# Varying a nanobody against aspartate 1-decarboxylase

The target is aspartate 1-decarboxylase, a bacterial enzyme that converts aspartate to β-alanine. The nanobody sits on a patch of its strands and loops, a surface that mixes charged side chains, nonpolar groups and exposed backbone. All structures and binding effects discussed here are predicted by computation, and none is measured.

Target sequence: MQKQMLGGKIHRVTVTEACIDYPGSITIDKKLMDAADILPHEKVLIANLNNGSRIESYAIPGPAGSGVICLNGGAAKHGKAGDIIIILTFVVLTAAEAKRHKPKVVYVDAENRVVRRGK

Starting nanobody: QVQLVESGGGMVQPGGSLRLSCAASGFTLGKYLMSWVRRAPGKGPEWVSYITRSGGWIIYADSVKGRFTISRDNAKNTLYLQMNSLKPEDTALYYCARISTPNDDPFYYWGQGTQVTVSS

The predicted pose of the binder on its target:
């Protein structure tokens, strides 16, 4: 038996642009992708907290440290600059692997920079 | 051809101000994320600031936050960096950079840079 489990999560990032003329994808600051263990071209689920939309796309790395979150192509119809979104990935694990699995959850500040909770 | 030409550098004393300009030609500046990048002597490149196409999202490196202001005039095809309260640590060659966001193969265009020297 295999289970779909949360892989990575980027929690409450701000959309910086929506670009309908670009090929469909979501551009994500590479530092955020690395922190959430999201690879280039990996499938992502995008939940928009401002409008309730949930869509699937794939991740493209943006300039590291820029805070860029850009909804490209068809994804641009599901959000705008200033919207708050959650970006999720899922992994397929055996039940045994799932019991030991810990998702990579990333929290950000107002500039979309990674915030580490100390302790 | 795509060209970025930086100007406005020079020598100033600590606490001084400079305004850098970047004239773009061969492309429409307003279609691109833009950045200022600096290279201090003996160091690799350091991103100073990013600005989105409309100017709606701007971010600064912590080392310059509160002292530097990036802006763009898309009608004049020009990017700016206002640098206030300059410190010796700000001494560097400053570049204007066009950030490409094409899927899979990002590449950057850089100008030749303008020298900023902050010394007593």
């Amino acid at each position: 038996m295999q289970k779909q489990m949360l892989g990575g999560k980027i929690h409450r990032v701000t959309v910086t642009e929506a670009c309908i003329d670009y090929p469909g994808s979501i551009t994500i600051d590479k530092k955020l992708m690395d922190a959430a263990d999201i690879l280039p071209h990996e499938k992502v689920l995008i939940a928009n907290l401002n409008n309730g939309s949930r869509i699937e796309s794939y991740a493209i790395p943006g300039p590291a440290g820029s805070g860029v979150i850009c909804l490209n192509g068809g994804a641009a119809k599901h959000g705008k600059a200033g919207d708050i979104i959650i970006i999720l990935t899922f992994v397929v694990l055996t039940a045994a692997e799932a019991k030991r699995h810990k998702p990579k959850v990333v929290y950000v500040d107002a500039e979309n920079r990674v915030v580490r909770r100390g302790k | 051809q795509v060209q970025l030409v930086e100007s406005g550098g020079g020598m100033v004393q600590p606490g001084g101000s400079l305004r850098l300009s970047c004239a773009a030609s061969g492309f429409t500046l307003g279609k691109y994320l833009m950045s200022w990048v600096r290279r201090a002597p003996g160091k690799g490149p350091e991103w100073v600031s990013y600005i989105t196409r409309s100017g709606g999202w701007i971010i600064y490196a912590d080392s310059v936050k509160g002292r530097f202001t990036i802006s763009r005039d898309n009608a004049k095809n020009t990017l700016y960096l206002q640098m206030n309260s300059l410190k010796p640590e700000d001494t560097a060659l400053y570049y204007c950079a066009r950030i490409s966001t094409p899927n899979d193969d990002p590449f950057y265009y850089w100008g030749q840079g303008t020298q900023v020297t902050v010394s007593s």

Residues are numbered sequentially along each chain, not by an antibody scheme. Each round makes one or two replacements in the nanobody's binding loops (CDR1, CDR2 and CDR3) and compares the variant with the parent sequence, the best design so far.

## Round 1: threonine 52 to serine, arginine 53 to histidine

In CDR2, Thr52 and Arg53 both rest against target Glu17, and Arg53 adds a salt bridge and a backbone hydrogen bond to it. The variant is predicted to bind about as tightly as the parent sequence, which stays.

Ser52 and Ser54 now hydrogen-bond to target Glu17, while His53 touches target Glu17, Cys19 and Tyr22 and hydrogen-bonds to the last. These bonds may offset the lost salt bridge.

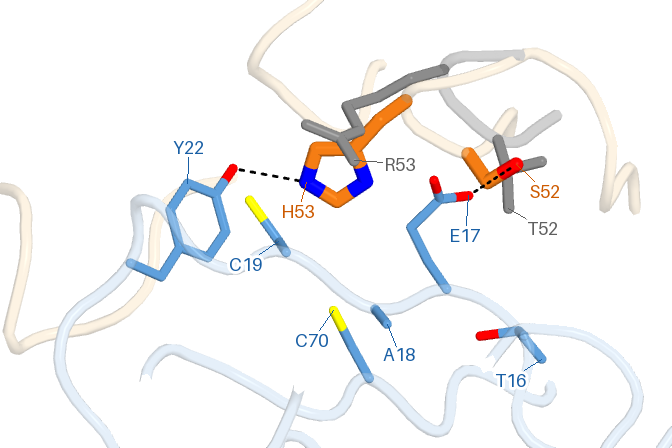
Threonine 52 to serine and arginine 53 to histidine, with old side chains gray, new ones orange and target residues, including Glu17 and Tyr22, blue. Only one of the repeated predictions is pictured each time, with dashes for its possible hydrogen bonds; some don't hold up in repeat predictions, and the text doesn't count them.

## Round 2: isoleucine 59 to threonine

Ile59 of CDR2 lies against target Ser66, Glu111 and Arg113. In the prediction, the threonine variant seems to bind about as strongly as the parent sequence, and it is not adopted.

Thr59 keeps only target Ser66 but hydrogen-bonds to its backbone, apparently an even trade. Nanobody Tyr50 also exchanges target Pro63 for Val68.

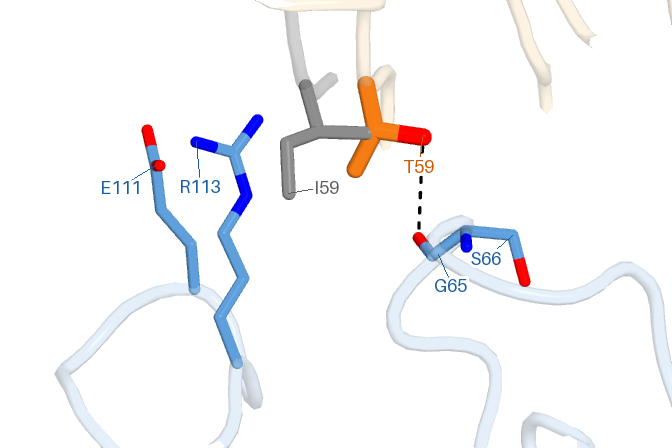
Isoleucine 59 to threonine, beside target Ser66, Glu111 and Arg113.

## Round 3: tryptophan 57 to asparagine

Trp57 of CDR2 spans target Thr14, Thr16, Gly67, Glu111 and Asn112, and hydrogen-bonds to the backbone of target Ser66. Introducing asparagine is expected to lower binding sharply, so tryptophan stays.

The variant cannot be placed reliably on the target. Asparagine can donate a hydrogen bond, but is probably too small to cover the surface under the indole ring.

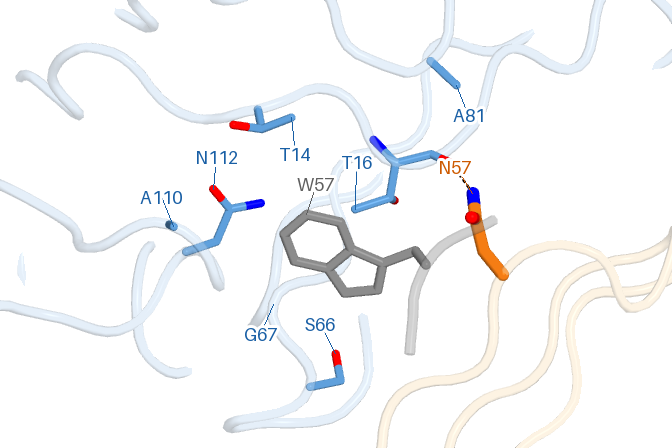
Tryptophan 57 to asparagine, near target Thr14, Thr16 and Ser66.

## Round 4: tyrosine 50 to arginine, arginine 53 to tyrosine

Tyr50 of CDR2 contacts target Pro63 and Ser66, while Arg53 pairs with target Glu17. The consequence of swapping them is that predicted binding worsens greatly, and the parent sequence stands.

No dependable binding geometry emerges. The swap puts a charge where a ring meets proline and removes one beside a glutamate, and either could be costly.

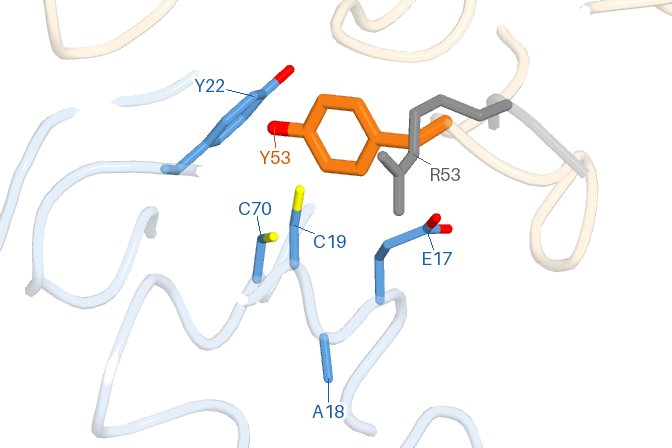
Arginine 53 to tyrosine, near target Glu17, Cys19 and Tyr22.

## Round 5: threonine 52 to glutamine, arginine 53 to leucine

Both original residues contact target Glu17. So, this variant versus the parent sequence: it is predicted to bind far more weakly and is set aside.

Its placement is uncertain. Leucine offers neither arginine's charge nor histidine's hydrogen bonding, and glutamine may crowd position 52, but the two effects cannot be separated here.

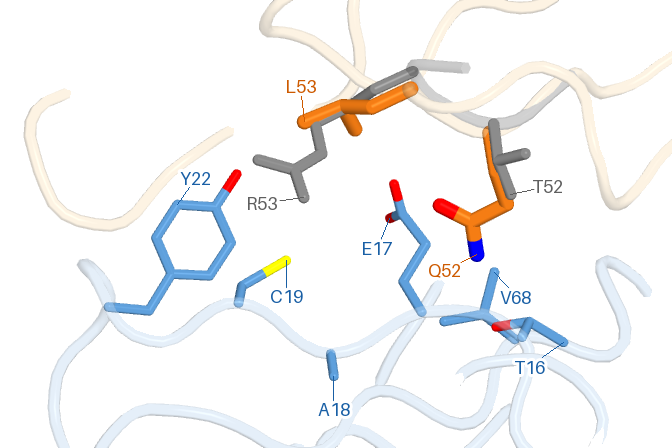
Threonine 52 to glutamine and arginine 53 to leucine, laid onto the parent's pose near target Glu17 and Tyr22.

## Round 6: lysine 31 to arginine, tryptophan 57 to tyrosine

Lys31 of CDR1 only grazes target Tyr22, whereas Trp57 covers the patch around target Thr14 and Gly67. Now, when it comes to this pair, computed binding gets much worse, and neither replacement is kept.

The model gives no trustworthy contacts. Round 3 makes the loss of tryptophan the likelier cause, though arginine may contribute.

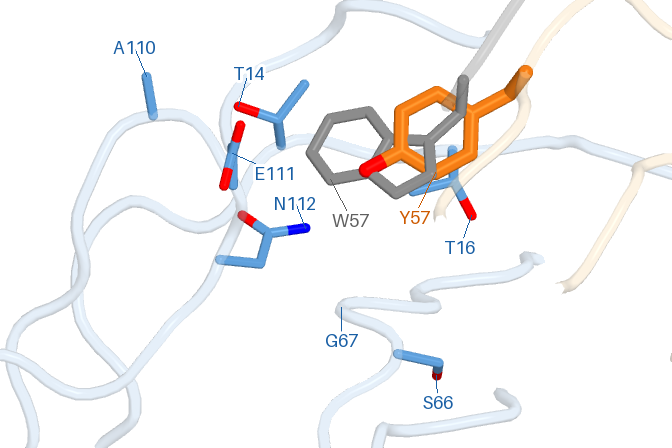
Tryptophan 57 to tyrosine, near target Thr14, Gly67 and Asn112.

## Round 7: threonine 52 to tyrosine

Thr52, which leans on target Glu17, is now replaced alone. The complex is predicted to be less tight than with the parent sequence, so threonine stays.

The variant has no well-defined position on the target. A bulky ring plausibly does not fit a space that accommodates threonine or serine.

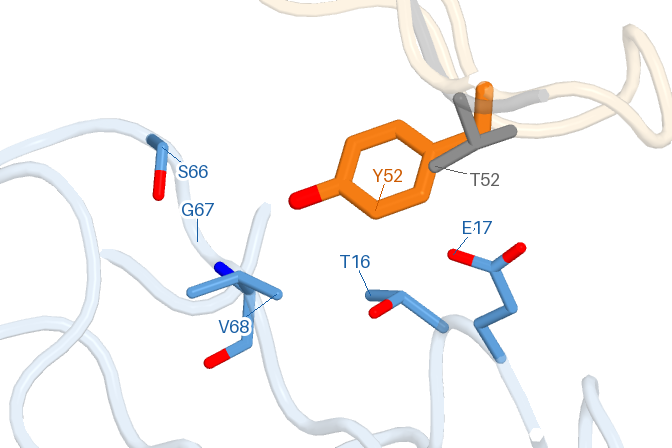
Threonine 52 to tyrosine, near target Thr16, Glu17 and Val68.

## Round 8: threonine 52 to glutamine, isoleucine 99 to valine

Thr52 touches target Glu17, and Ile99 of CDR3 touches target Pro63. It seems from the computation that this variant binds less strongly than the parent sequence, which is retained.

The contacts are unresolved. Glutamine may be too long, or valine too short to reach the proline. The steeper fall in round 5, which shares the glutamine, hints that leucine 53 carries its own cost.

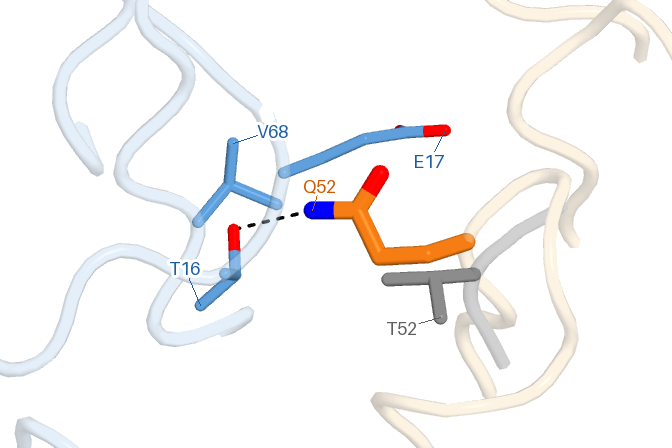
Threonine 52 to glutamine, beside target Thr16, Glu17 and Val68.

## Round 9: isoleucine 59 to glutamine

Ile59 contacts target Ser66, Glu111 and Arg113. Introducing glutamine is expected to leave binding about intact, and the parent sequence is unchanged.

Gln59 touches target Ser66 and hydrogen-bonds to the backbone of target Glu111. Nanobody Trp47 and Tyr50 pick up target Ser66 and Val68, respectively. As with threonine, new contacts seem to compensate for lost packing.

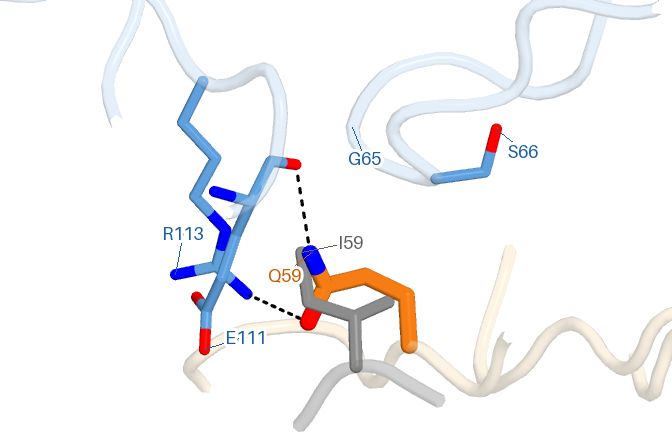
Isoleucine 59 to glutamine, beside target Ser66, Glu111 and Arg113.

## Round 10: threonine 52 to asparagine, tryptophan 57 to glutamine

Thr52 meets target Glu17, and Trp57 lies across the neighbouring Thr14 and Thr16. For these two amides the result is that modelled binding worsens greatly, and both are dropped.

No convincing complex is obtained. A flexible glutamine is probably a poor substitute for a broad, rigid ring, though asparagine may share the blame.

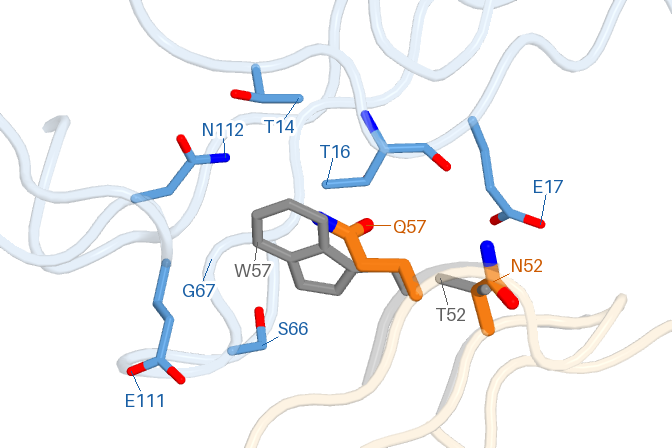
Threonine 52 to asparagine and tryptophan 57 to glutamine, laid onto the parent's pose near target Thr16, Glu17 and Ser66.

## Round 11: threonine 101 to isoleucine

Thr101 of CDR3 just brushes target Tyr22. So, the isoleucine variant versus the parent sequence: the variant is predicted to bind more tightly, and it becomes the parent.

Ile101 now sits against target Tyr22. Isoleucine keeps threonine's branched shape but is larger and nonpolar, which likely suits the aromatic ring.

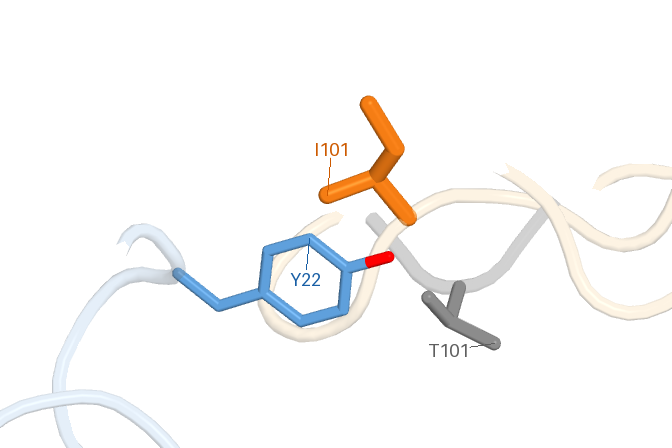
Threonine 101 to isoleucine, beside target Tyr22.

## Round 12: threonine 52 to glutamate, serine 54 to histidine

Thr52 contacts target Glu17, which Ser54, also in CDR2, scarcely reaches. When it comes to these replacements, predicted binding gets far worse, so neither is carried forward.

The variant's orientation is unreliable. Glutamate beside target Glu17 would bring like charges together and add bulk, a plausible cause, although histidine is not tested alone.

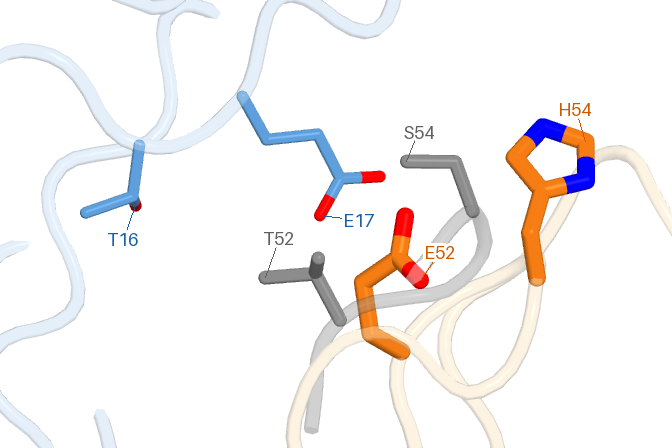
Threonine 52 to glutamate and serine 54 to histidine, near target Thr16 and Glu17.

## Round 13: tryptophan 57 to phenylalanine, proline 102 to tyrosine

Trp57 combines broad packing with its bond to target Ser66, while Pro102 of CDR3 has no lasting target contact. The variant's complex is computed to be far less tight, and the parent sequence stands.

No reliable contacts can be read. Phenylalanine is smaller than tryptophan and lacks its ring NH, which may explain the loss, though tyrosine could also disturb CDR3.

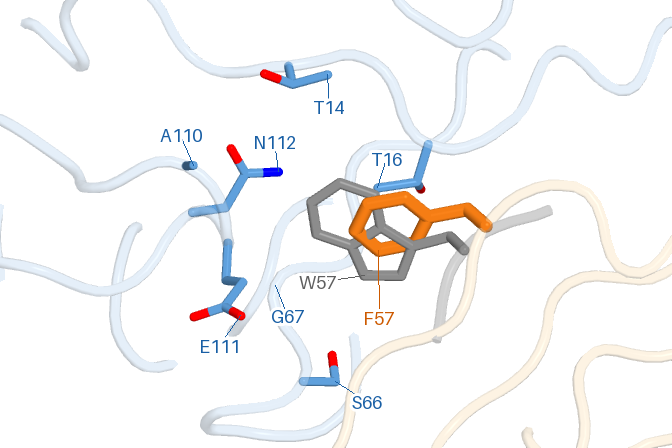
Tryptophan 57 to phenylalanine, near target Thr16, Ser66 and Glu111.

## Round 14: serine 54 to asparagine

Ser54 makes only glancing contact with target Glu17. In the model, the asparagine variant seems to bind about as strongly as the parent sequence, which stays.

Asn54 has no consistent partner, and nanobody Leu33 loses its contact with target Val68. Position 54 appears to lie at the margin of the interface.

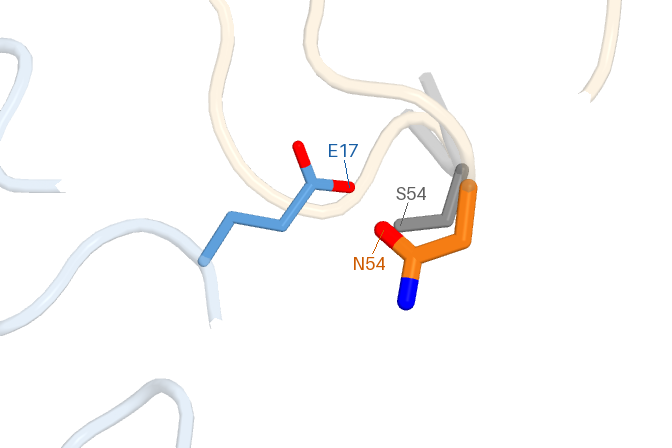
Serine 54 to asparagine, near target Glu17.

## Round 15: isoleucine 99 to tyrosine, aspartate 105 to glutamate

In CDR3, Ile99 rests on target Pro63, and Asp105 makes no regular contact with the target. Introducing both replacements is predicted to raise binding, and they enter the parent sequence.

Tyr99 covers target Thr27, Gly62 and Pro63 and hydrogen-bonds to the backbone of target Pro61, while Glu105 just reaches target His41. Nanobody Asp104 gains a backbone hydrogen bond to target His41, plus packing and a hydrogen bond with target Tyr58. Nanobody Lys31 loses a backbone bond to target Tyr22. Tyrosine's reach is an attractive explanation, but the gain belongs to the pair.

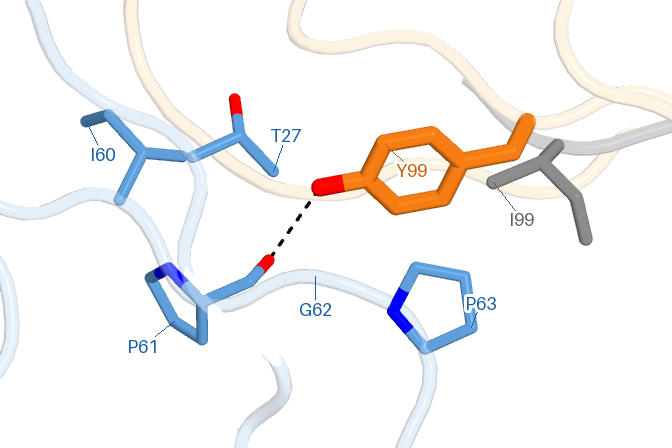
Isoleucine 99 to tyrosine, beside target Thr27, Pro61, Gly62 and Pro63.

## Round 16: serine 54 to aspartate, proline 102 to isoleucine

Ser54 lightly touches target Glu17, and Pro102 has no stable partner. The consequence here is that predicted binding improves, and both replacements are carried forward.

Neither new residue holds a contact with the target, so the contacts do not explain the gain, and neither replacement can take the credit alone.

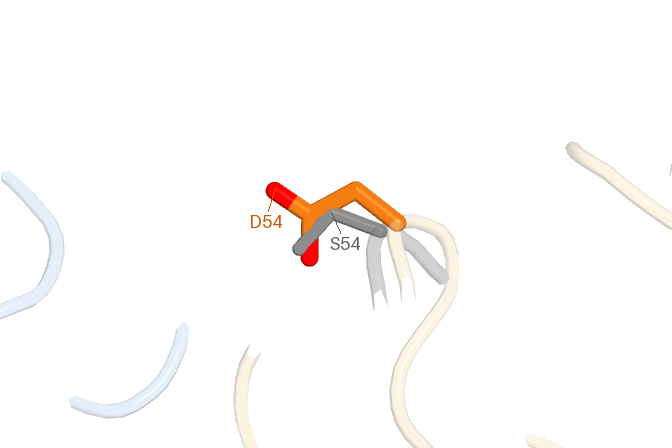
Serine 54 to aspartate, with no target residue close enough to draw.

## Round 17: leucine 33 to isoleucine

Leu33 of CDR1 lies against target Val68. So, isoleucine versus the parent sequence: the variant is expected to bind more weakly, and leucine stays.

Ile33 instead touches target Glu17 and makes a backbone hydrogen bond to target Tyr22. Nanobody Tyr50 reaches target Val68, while Arg53 and Tyr99 gain hydrogen bonds to target Ala18 and Tyr22, respectively. These additions do not account for the decline, and leucine's shape may simply fit better.

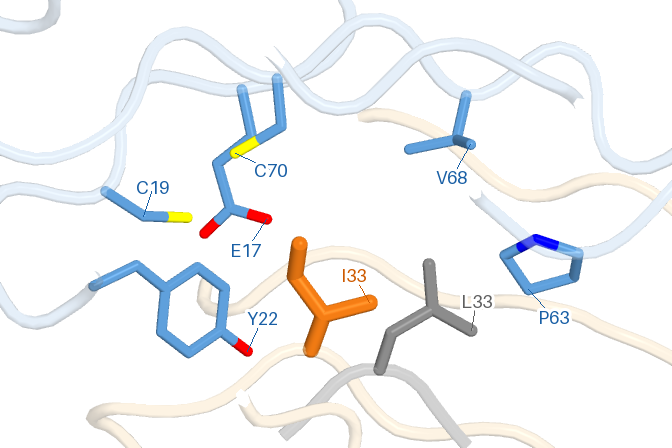
Leucine 33 to isoleucine, near target Glu17, Tyr22 and Val68.

## Round 18: lysine 31 to tryptophan

Lys31 skims target Tyr22. Now, when it comes to tryptophan here, computed binding gets worse, and lysine is retained.

Trp31 touches the same residue just as faintly, so the contacts offer no clear reason.

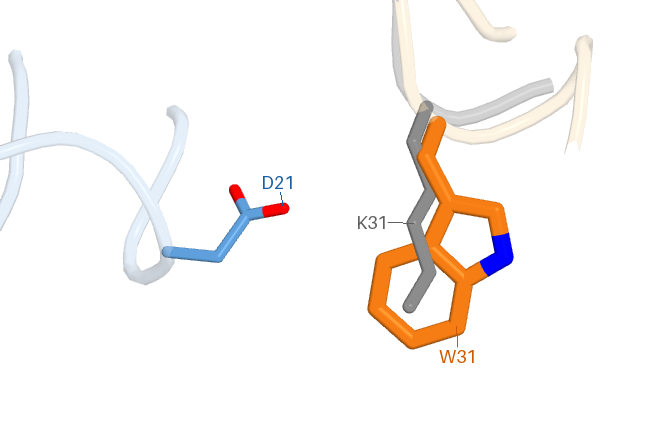
Lysine 31 to tryptophan, near target Asp21.

## The resulting design

The best design is the round 16 variant, predicted to bind far better than the starting nanobody. It carries serine 54 to aspartate, isoleucine 99 to tyrosine, threonine 101 to isoleucine, proline 102 to isoleucine and aspartate 105 to glutamate.

Final nanobody: QVQLVESGGGMVQPGGSLRLSCAASGFTLGKYLMSWVRRAPGKGPEWVSYITRDGGWIIYADSVKGRFTISRDNAKNTLYLQMNSLKPEDTALYYCARYSIINDEPFYYWGQGTQVTVSS

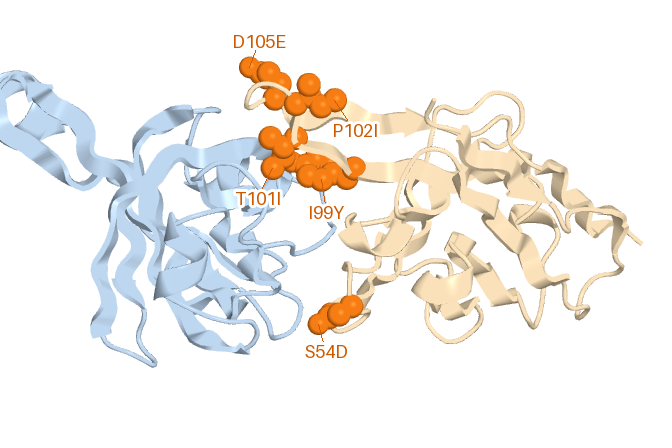
The whole final complex, with the target pale blue, the nanobody pale orange and side chains that differ from the start as orange spheres.

## What this target wants from a binder

In CDR2, the predictions favor tryptophan at 57, spread over target Thr14, Thr16 and Gly67 and bonded to the Ser66 backbone. They favor a small hydroxyl side chain at 52 and arginine at 53, both facing target Glu17, although histidine 53 serves alongside serine 52. Position 59 accepts isoleucine, threonine or glutamine. The best design also keeps Tyr50 on target Pro63 and Leu33 on target Val68, while framework Asp62 and Lys65 form salt bridges with target Arg113 and Glu111 that no round tests.

In CDR3, they favor nonpolar isoleucine at 101 against target Tyr22, and tyrosine 99 together with glutamate 105, reaching the target's Pro61 to Pro63 stretch and His41, with nanobody Asp104 bonded to target His41 and Tyr58. Aspartate 54 with isoleucine 102 is also favored, for reasons that remain unclear.

The predictions argue against any smaller substitute tried for Trp57, larger side chains at 52, isoleucine at 33 and tryptophan at 31. Leucine or tyrosine at 53 and arginine at 50 also look unfavorable, though each appears only alongside another replacement.